User: A proline sits in a helix of my target, offering its small nonpolar ring to a nanobody. The target is the ribosomal protein S18 acetylase RimI from Dyadobacter.

Target sequence: MNQVLIIRHAVLHDLPSLLHLANQLSDTVQVSEQYLQEHLSALLADDNHCILVATQEGMVVGYISGYFHQAIYASAMVAYIDEVVVDSGSRARSIGSQMMQKFEKLCQEKGCRLISLATFGAKDFYEKLGYRTKASYFKKSLP

Starting nanobody: QVQLQESGGGLVQPGGSLRLSCAASGTISKINILGWYRQAPGKERELVASILRSGKKLYAESVEGRFTISRDNVKNTLYLQMNSLKPEDTAMYYCRDFSSSSWGQGTQVTVSS

The two are predicted to dock like this:
Amino acid sequence: MNQVLIIRHAVLHDLPSLLHLANQLSDTVQVSEQYLQEHLSALLADDNHCILVATQEGMVVGYISGYFHQAIYASAMVAYIDEVVVDSGSRARSIGSQMMQKFEKLCQEKGCRLISLATFGAKDFYEKLGYRTKASYFKKSLP
Amino acid sequence: QVQLQESGGGLVQPGGSLRLSCAASGTISKINILGWYRQAPGKERELVASILRSGKKLYAESVEGRFTISRDNVKNTLYLQMNSLKPEDTAMYYCRDFSSSSWGQGTQVTVSS
């Protein structure tokens, strides 16, 4: 029985798996197939973007995505995590934390001084990984 | 809810062709992502071809140009046309609805010289 989880950079062939997983992000998210077809190659080639997939027994069972940018307030590169998804048919805790650990290591290698994210219902998960809430998250839809 | 069953495997010489079929018990036109996986002895499963609801087809580099995925929404059947077969294509082949957590029995393809 192979229990090894492999976390690697996404490749274009992962598009069907990414689409499947991204549609599990929330009840209100419907990821456009056309958007992924048109933009995934560019996202994968962008040095300021990172998409990692978690594979188990040859299947993609999760992904994490985020981006990096220089920030004046931090005097450093900082990272923001956009998405963390574990397939609903898989164990959430071990897969999610392993993806987070790999992403954090990559952020350290890029010289990031902090990582930020927003979460609705996963506060305990991130707190166990050393994240702390300090500010409100605000968003506004644009026409 | 849709049940899928693979068939069409067999023994073939290098350079030969096979068409695999995946019969569905219900309507496949509403399934968002269908694909073919394979698993060779001692290796992990790998996705070799997929077809999206839009009809967009995607292939692993190892089979691009040689394999063609297609679906017939009238017959509720997914196909994998495999041309220019190589010994490294030897594997058990599975079709899959990406929303499913289970695997069927598969169909064996053996390419031997």
């Amino acid at each position: 029985m192979n229990q090894v989880l492999i976390i690697r950079h996404a490749v274009l062939h992962d598009l069907p798996s990414l689409l499947h997983l991204a549609n599990q992000l929330s009840d209100t998210v419907q990821v456009s197939e056309q958007y992924l077809q048109e933009h995934l190659s560019a996202l994968l080639a962008d040095d300021n973007h990172c998409i990692l997939v978690a594979t188990q027994e040859g299947m993609v069972v999760g992904y994490i995505s985020g981006y990096f940018h220089q920030a004046i307030y931090a005097s450093a590169m900082v990272a923001y995590i956009d998405e963390v998804v574990v397939d609903s048919g898989s164990r959430a805790r071990s897969i999610g934390s392993q993806m987070m650990q790999k992403f954090e290591k990559l952020c350290q290698e890029k010289g990031c001084r902090l990582i930020s994210l927003a979460t609705f219902g996963a506060k305990d998960f991130y707190e166990k990984l050393g994240y702390r809430t300090k500010a409100s998250y605000f968003k506004k839809s644009l026409p | 809810q849709v049940q899928l069953q693979e068939s069409g495997g067999g023994l073939v010489q290098p350079g030969g062709s096979l068409r695999l079929s995946c019969a569905a018990s219900g309507t496949i036109s509403k399934i968002n992502i269908l694909g073919w996986y394979r698993q060779a002895p001692g290796k992990e499963r790998e996705l070799v071809a997929s077809i999206l609801r839009s009809g967009k087809k995607l292939y692993a580099e190892s089979v691009e140009g040689r394999f063609t995925i297609s679906r017939d929404n009238v017959k509720n059947t997914l196909y994998l046309q495999m041309n220019s077969l190589k010994p490294e294509d030897t594997a058990m082949y599975y079709c899959r609805d990406f929303s499913s957590s289970s695997w069927g029995q598969g169909t064996q393809v053996t390419v031997s010289s």

How do they meet?

Model: The structures and outcomes here all come from computation, not measurement. That proline is P16, flanked on the target by H13, L19 and H20. The binder's I33, S50, L52, L58 and F98 surround it, while other binder residues reach the target's E33, Q37, E57, G58 and M59. Numbering runs sequentially along each chain, without an antibody scheme. Each variant is compared with the baseline, the best design so far.

User: Does the L58V variant bind less well than the starting design?

Model: No, it is predicted to bind better, and becomes the baseline. In CDR2, leucine rests on the target's P16, while valine reaches both P16 and H13. The shorter side chain probably fits more snugly against this helix.

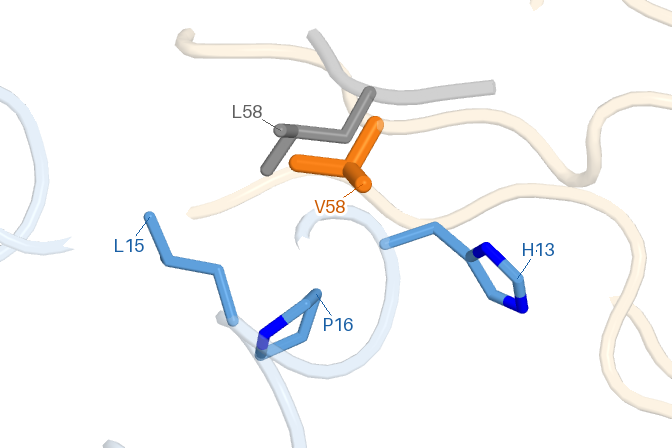
L58V beside the target's H13, L15 and P16, with the old side chain gray, the new one orange and target residues blue. In every panel, a dashed line is a polar contact in that particular model; the text counts only contacts that most of the models share.

User: Would F98W be a gain or a loss?

Model: A large predicted loss. This CDR3 phenylalanine lies against the target's P16 and H20, and its backbone hydrogen-bonds to H20. With tryptophan, no reliable pose emerges. The larger ring may be hard to accommodate among its present neighbors.

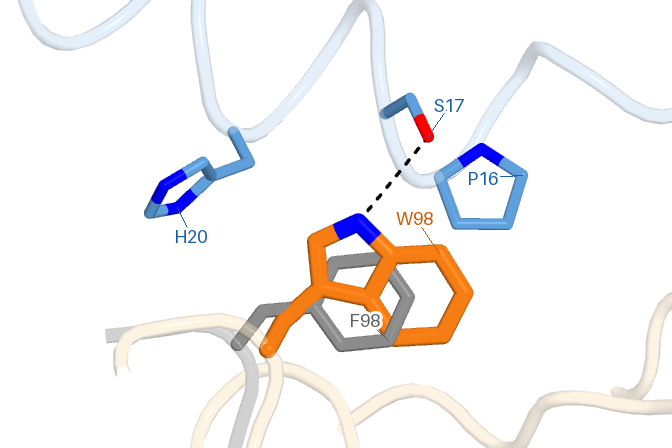
F98W with the target's P16, S17 and H20.

User: Should L52T be avoided?

Model: Yes, predicted binding drops sharply. The CDR2 leucine touches the target's P16 and E33, whereas the variant has no dependable placement. Threonine is shorter and more polar, and may be unable to bridge those residues.

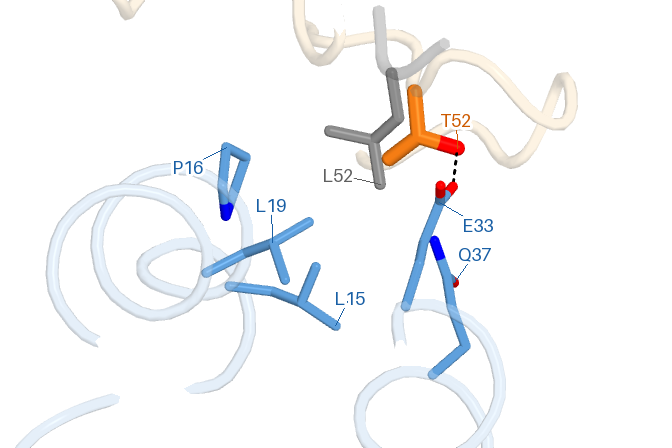
L52T with the target's P16, L19 and E33.

User: Does R96K weaken or strengthen the grip?

Model: Neither, the modelled grip is essentially unchanged, so the baseline stays. The CDR3 arginine only grazes the target's M59, and lysine makes no lasting contact. Neither charged side chain seems to offer methionine much.

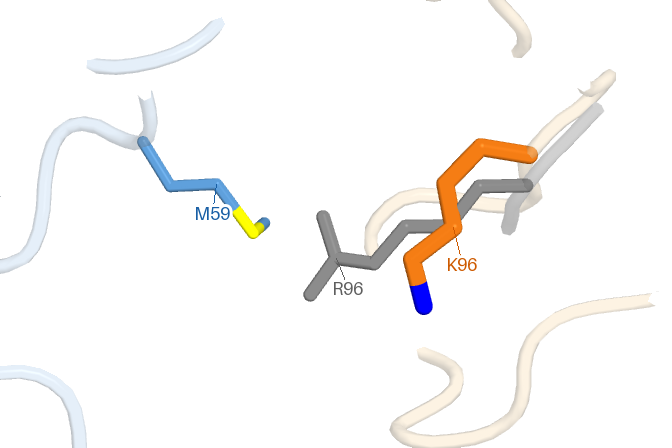
R96K near the target's M59.

User: Any binding penalty from Y59N?

Model: None predicted, and no bonus either, so the tyrosine stays. Both residues at this CDR2 position merely brush the target's H13, which suggests the ring adds little direct contact.

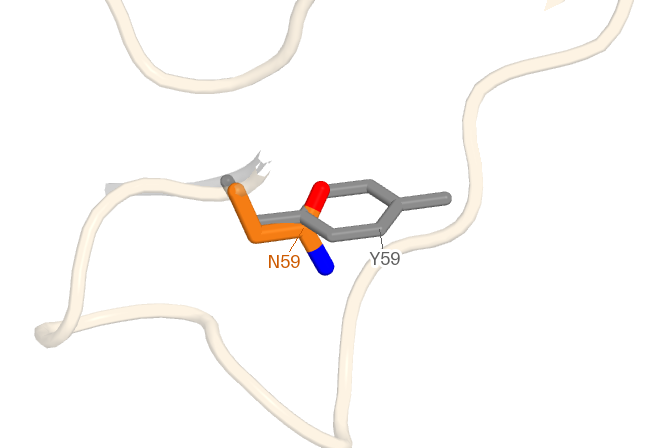
Y59N, with no target residue close enough to draw.

User: Does the Y59K variant bind less well than the baseline?

Model: Yes, it is predicted to bind less well. Lysine skims the target's H13 just as tyrosine does, so the contacts don't explain the drop.

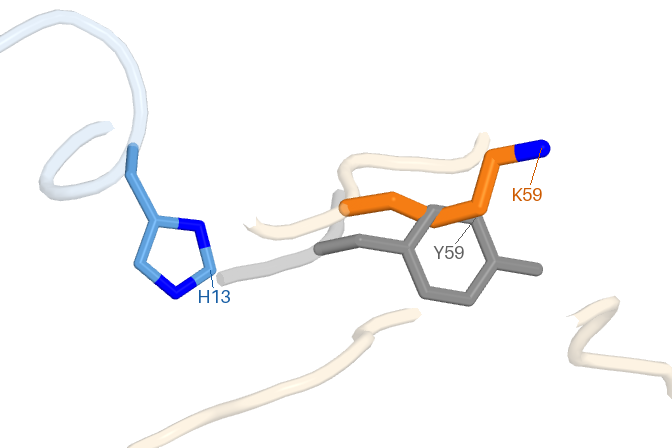
Y59K near the target's H13.

User: Would S54R be a gain or a loss?

Model: A predicted loss. The CDR2 serine hydrogen-bonds to the target's E33. Arginine might be expected to form a salt bridge there, but it only leans on the glutamate, and the hydrogen bond disappears. A short donor apparently suits the spacing better.

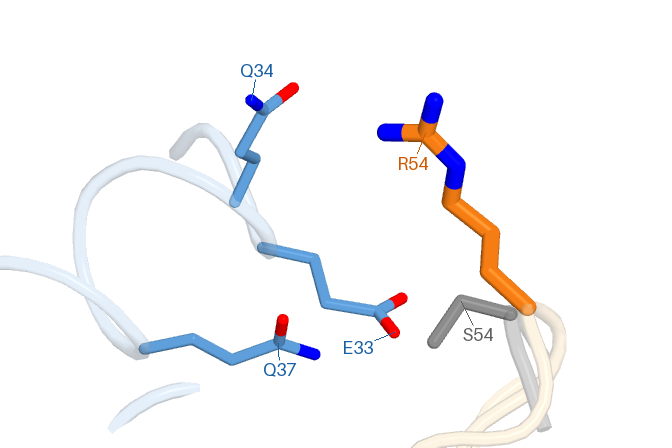
S54R with the target's E33, Q34 and Q37.

User: Should I33F be avoided?

Model: Yes, computed binding falls steeply. This CDR1 isoleucine nestles among the target's P16, L19 and H20, and with phenylalanine the binder finds no convincing pose. A broad, rigid ring probably crowds the center of the interface.

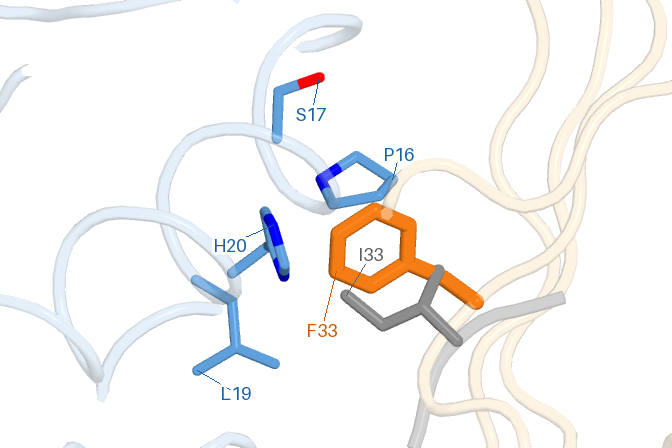
I33F with the target's P16, L19 and H20.

User: Do L52H, R53Y and V58Y together weaken or strengthen the grip?

Model: They weaken it greatly in the prediction. In the baseline's CDR2, L52 touches the target's P16 and E33, R53 grazes E33, and V58 covers H13 and P16. The variant yields no trustworthy pose. Three new rings may overcrowd the loop, but no single change can be blamed.

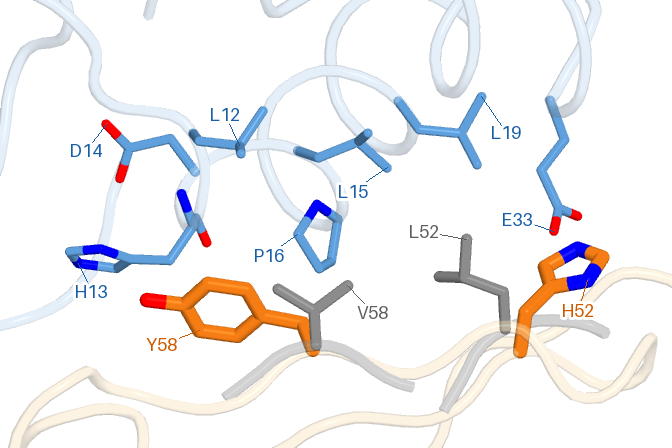
V58Y and L52H laid onto the earlier design's pose, with the target's H13, P16, L19 and E33.

User: Any binding penalty from combining R96Y, F98W and S99D?

Model: None; it's a predicted bonus, and all three CDR3 changes enter the baseline. Y96 settles against the target's M59, which arginine hardly reaches, and aromatic rings generally pair well with methionine. W98 keeps contact with the target's P16 and H20, exchanging the backbone hydrogen bond to H20 for a bond to S17. D99 gives up serine's faint touch on H20, and the binder's L52 leaves P16.

Since F98W alone does so poorly, tryptophan appears to depend on its neighbors. This variant can't divide the credit among the three.

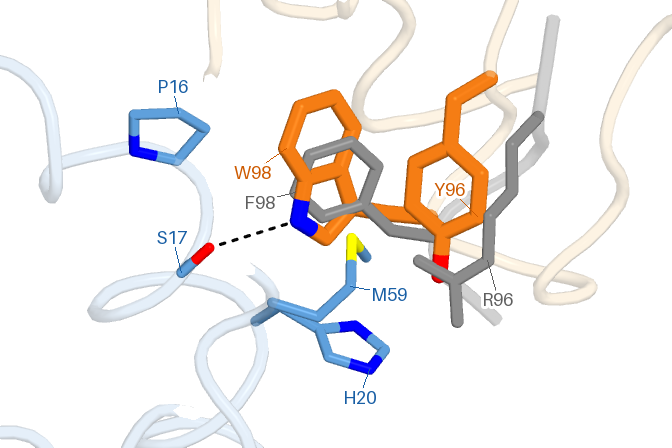
F98W and R96Y with the target's P16, S17, H20 and M59.

User: Does the variant with N32Y, L52F and R53N bind less well than the baseline?

Model: No, it is predicted to bind about as well, and the baseline stands. In CDR1, N32 scarcely meets the target's E33, whereas Y32 hydrogen-bonds to it and lies against both E33 and L19. F52 adds the target's L15 and P16 to leucine's contacts with L19 and E33, while N53 loses arginine's slight touch on E33. Meanwhile, the binder's I33 comes off L19 and H20, and its V58 off P16. Gains and losses may cancel.

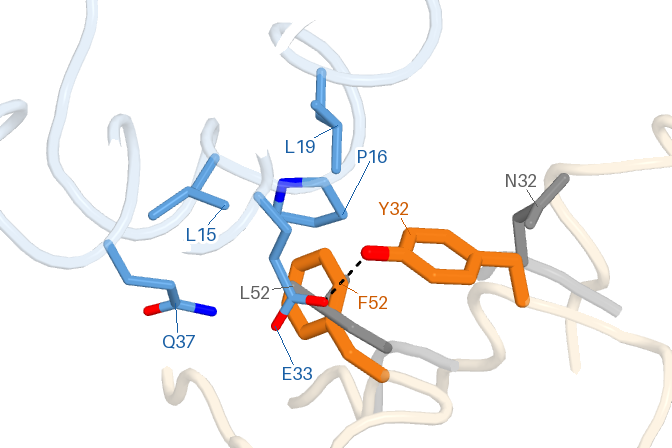
L52F and N32Y with the target's L15, P16, L19 and E33.

User: Would N32R, V58L and W98Y together be a gain or a loss?

Model: Neither one in the prediction, so none is kept. R32 loses asparagine's marginal contact with the target's E33. L58 holds the target's H13 and P16 but swaps L15 for L12. Y98 stays on P16, giving up the packing on H20 and the bond to S17 for a backbone hydrogen bond to H20.

Elsewhere, the binder's L52 gains L15 and P16 and its R53 gains E33, while its I33 loses L19 and H20 and its S50 loses P16. The interface seems to rearrange without net benefit.

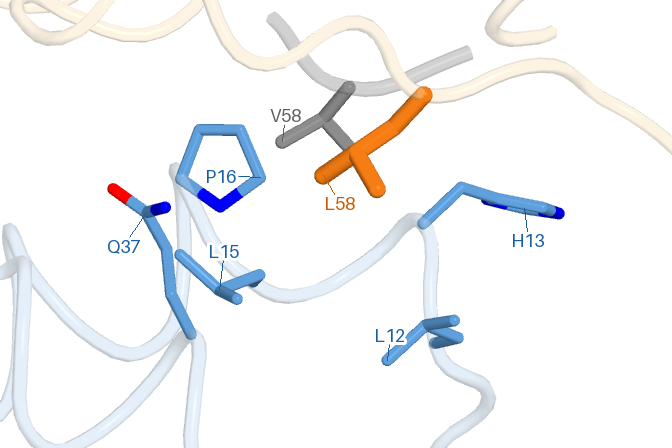
V58L with the target's L12, H13, L15 and P16.

User: Should L52M be avoided?

Model: Yes, predicted binding drops. Leucine sits against the target's L19 and E33, while methionine keeps E33 but trades L19 for L15 and P16. The flexible chain may fit less firmly than the branched one, despite its wider reach.

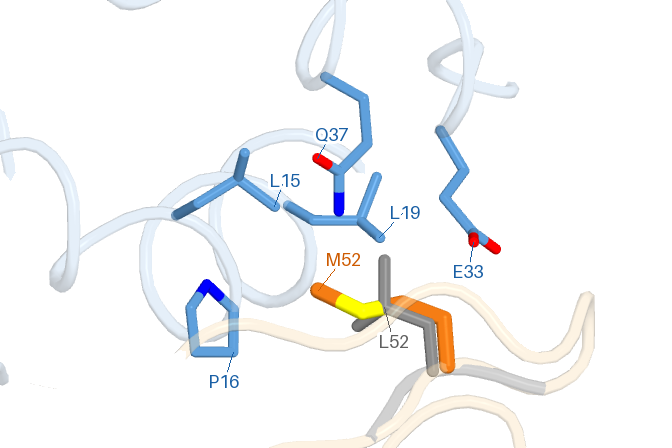
L52M with the target's L15, P16, L19 and E33.

User: Does K56F weaken or strengthen the grip?

Model: It strengthens the predicted grip and joins the baseline. Both residues at this CDR2 position lie against the target's Q37, so no new partner explains the gain. A flat ring may cover the glutamine better than a mobile, charged lysine does.

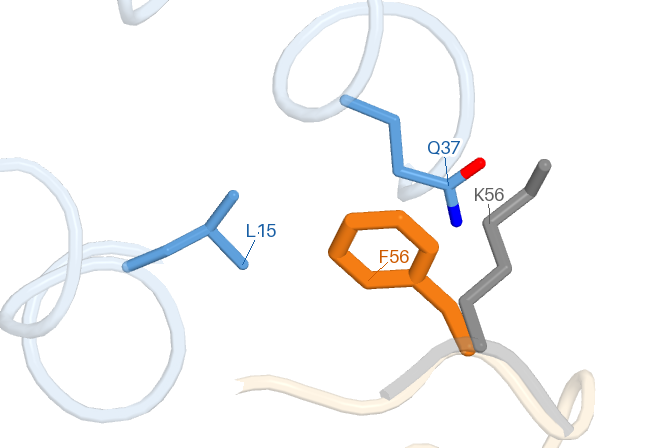
K56F with the target's L15 and Q37.

User: Any binding penalty from Y96R?

Model: Yes, a predicted penalty. Restoring arginine reduces tyrosine's packing on the target's M59 to a glancing touch, and the binder's W98 loses its hydrogen bond to the target's S17. This isolates a contribution from Y96, which may both cover M59 and help position the tryptophan.

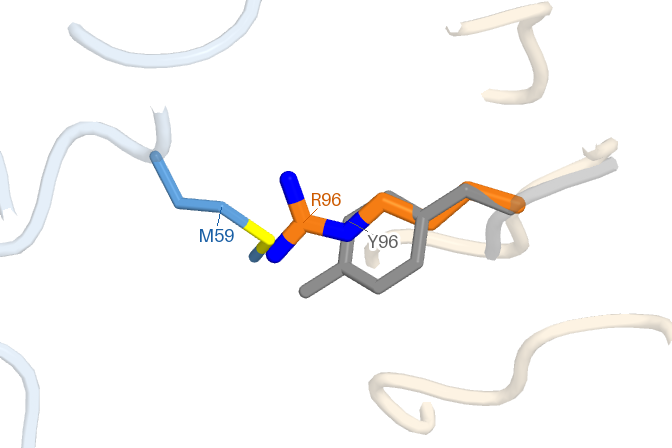
Y96R near the target's M59.

User: Does the W98E variant bind less well than the baseline?

Model: Yes, far less well by prediction. Glutamate keeps tryptophan's contact with the target's H20 but loses P16 and the bond to S17. The binder's F56 picks up L15, but its I33 leaves L19, and its framework E44 loses both E57 and the hydrogen bond to G58's backbone. A charged group is probably a poor cover for the proline, and the disruption appears to spread.

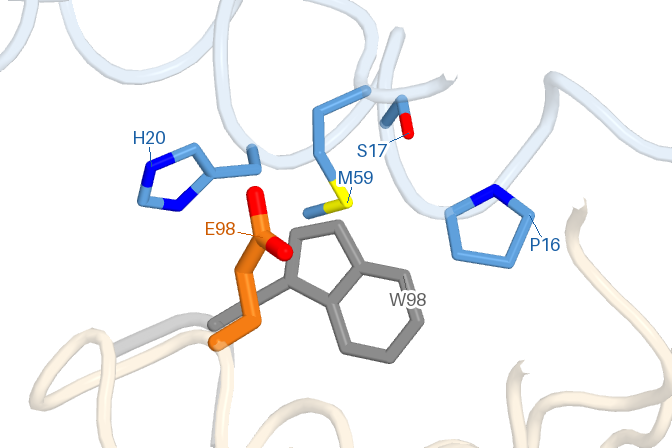
W98E with the target's P16, S17, H20 and M59.

User: Would Y59K be a gain or a loss on the current baseline?

Model: Neither one, as modelled here, so the tyrosine stays. Both residues again barely reach the target's H13. The same change is unfavorable on the earlier baseline, and the contacts don't explain the difference.

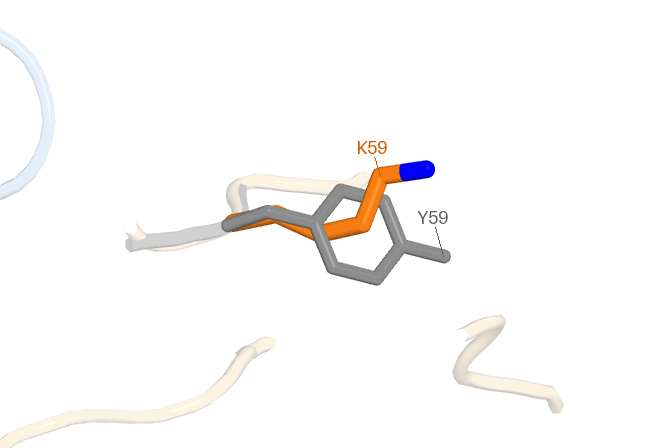
Y59K on the later baseline, with no target residue close enough to draw.

User: Which design comes out best overall?

Model: The one carrying K56F, L58V, R96Y, F98W and S99D. It is predicted to bind far better than the start, with a moderately confident interface.

Final sequence: QVQLQESGGGLVQPGGSLRLSCAASGTISKINILGWYRQAPGKERELVASILRSGFKVYAESVEGRFTISRDNVKNTLYLQMNSLKPEDTAMYYCYDWDSSSWGQGTQVTVSS

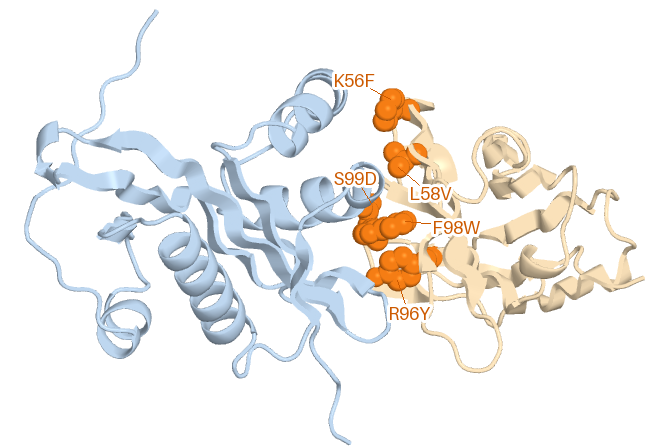
The final complex, with the target pale blue, the binder pale orange and side chains that differ from the start as orange spheres.

User: So what does this target want from a binder?

Model: The predictions favor close-fitting, mostly nonpolar cover around the target's P16. The binder's I33 and V58 supply compact branched side chains there, alongside S50, with L52 on nearby L19 and E33. Binder position 98 suits an aromatic ring over P16 and H20, and tryptophan is favored only in the company of Y96 and D99, though D99's own role is unresolved.

Farther out, the predictions favor tyrosine at 96 against the target's M59, phenylalanine at 56 against Q37, and serine at 54 bonding to E33. The binder's framework also takes part, with Y37 and W103 on M59, L47 on H13, and E44 at E57 and G58. Binder position 59 shows no gain from either replacement.

The predictions disfavor phenylalanine at binder position 33, threonine or methionine at 52, arginine at 54 or 96, glutamate at 98, and new rings at 52, 53 and 58 all at once. Extra contacts may bring nothing when they come at the cost of those at the center.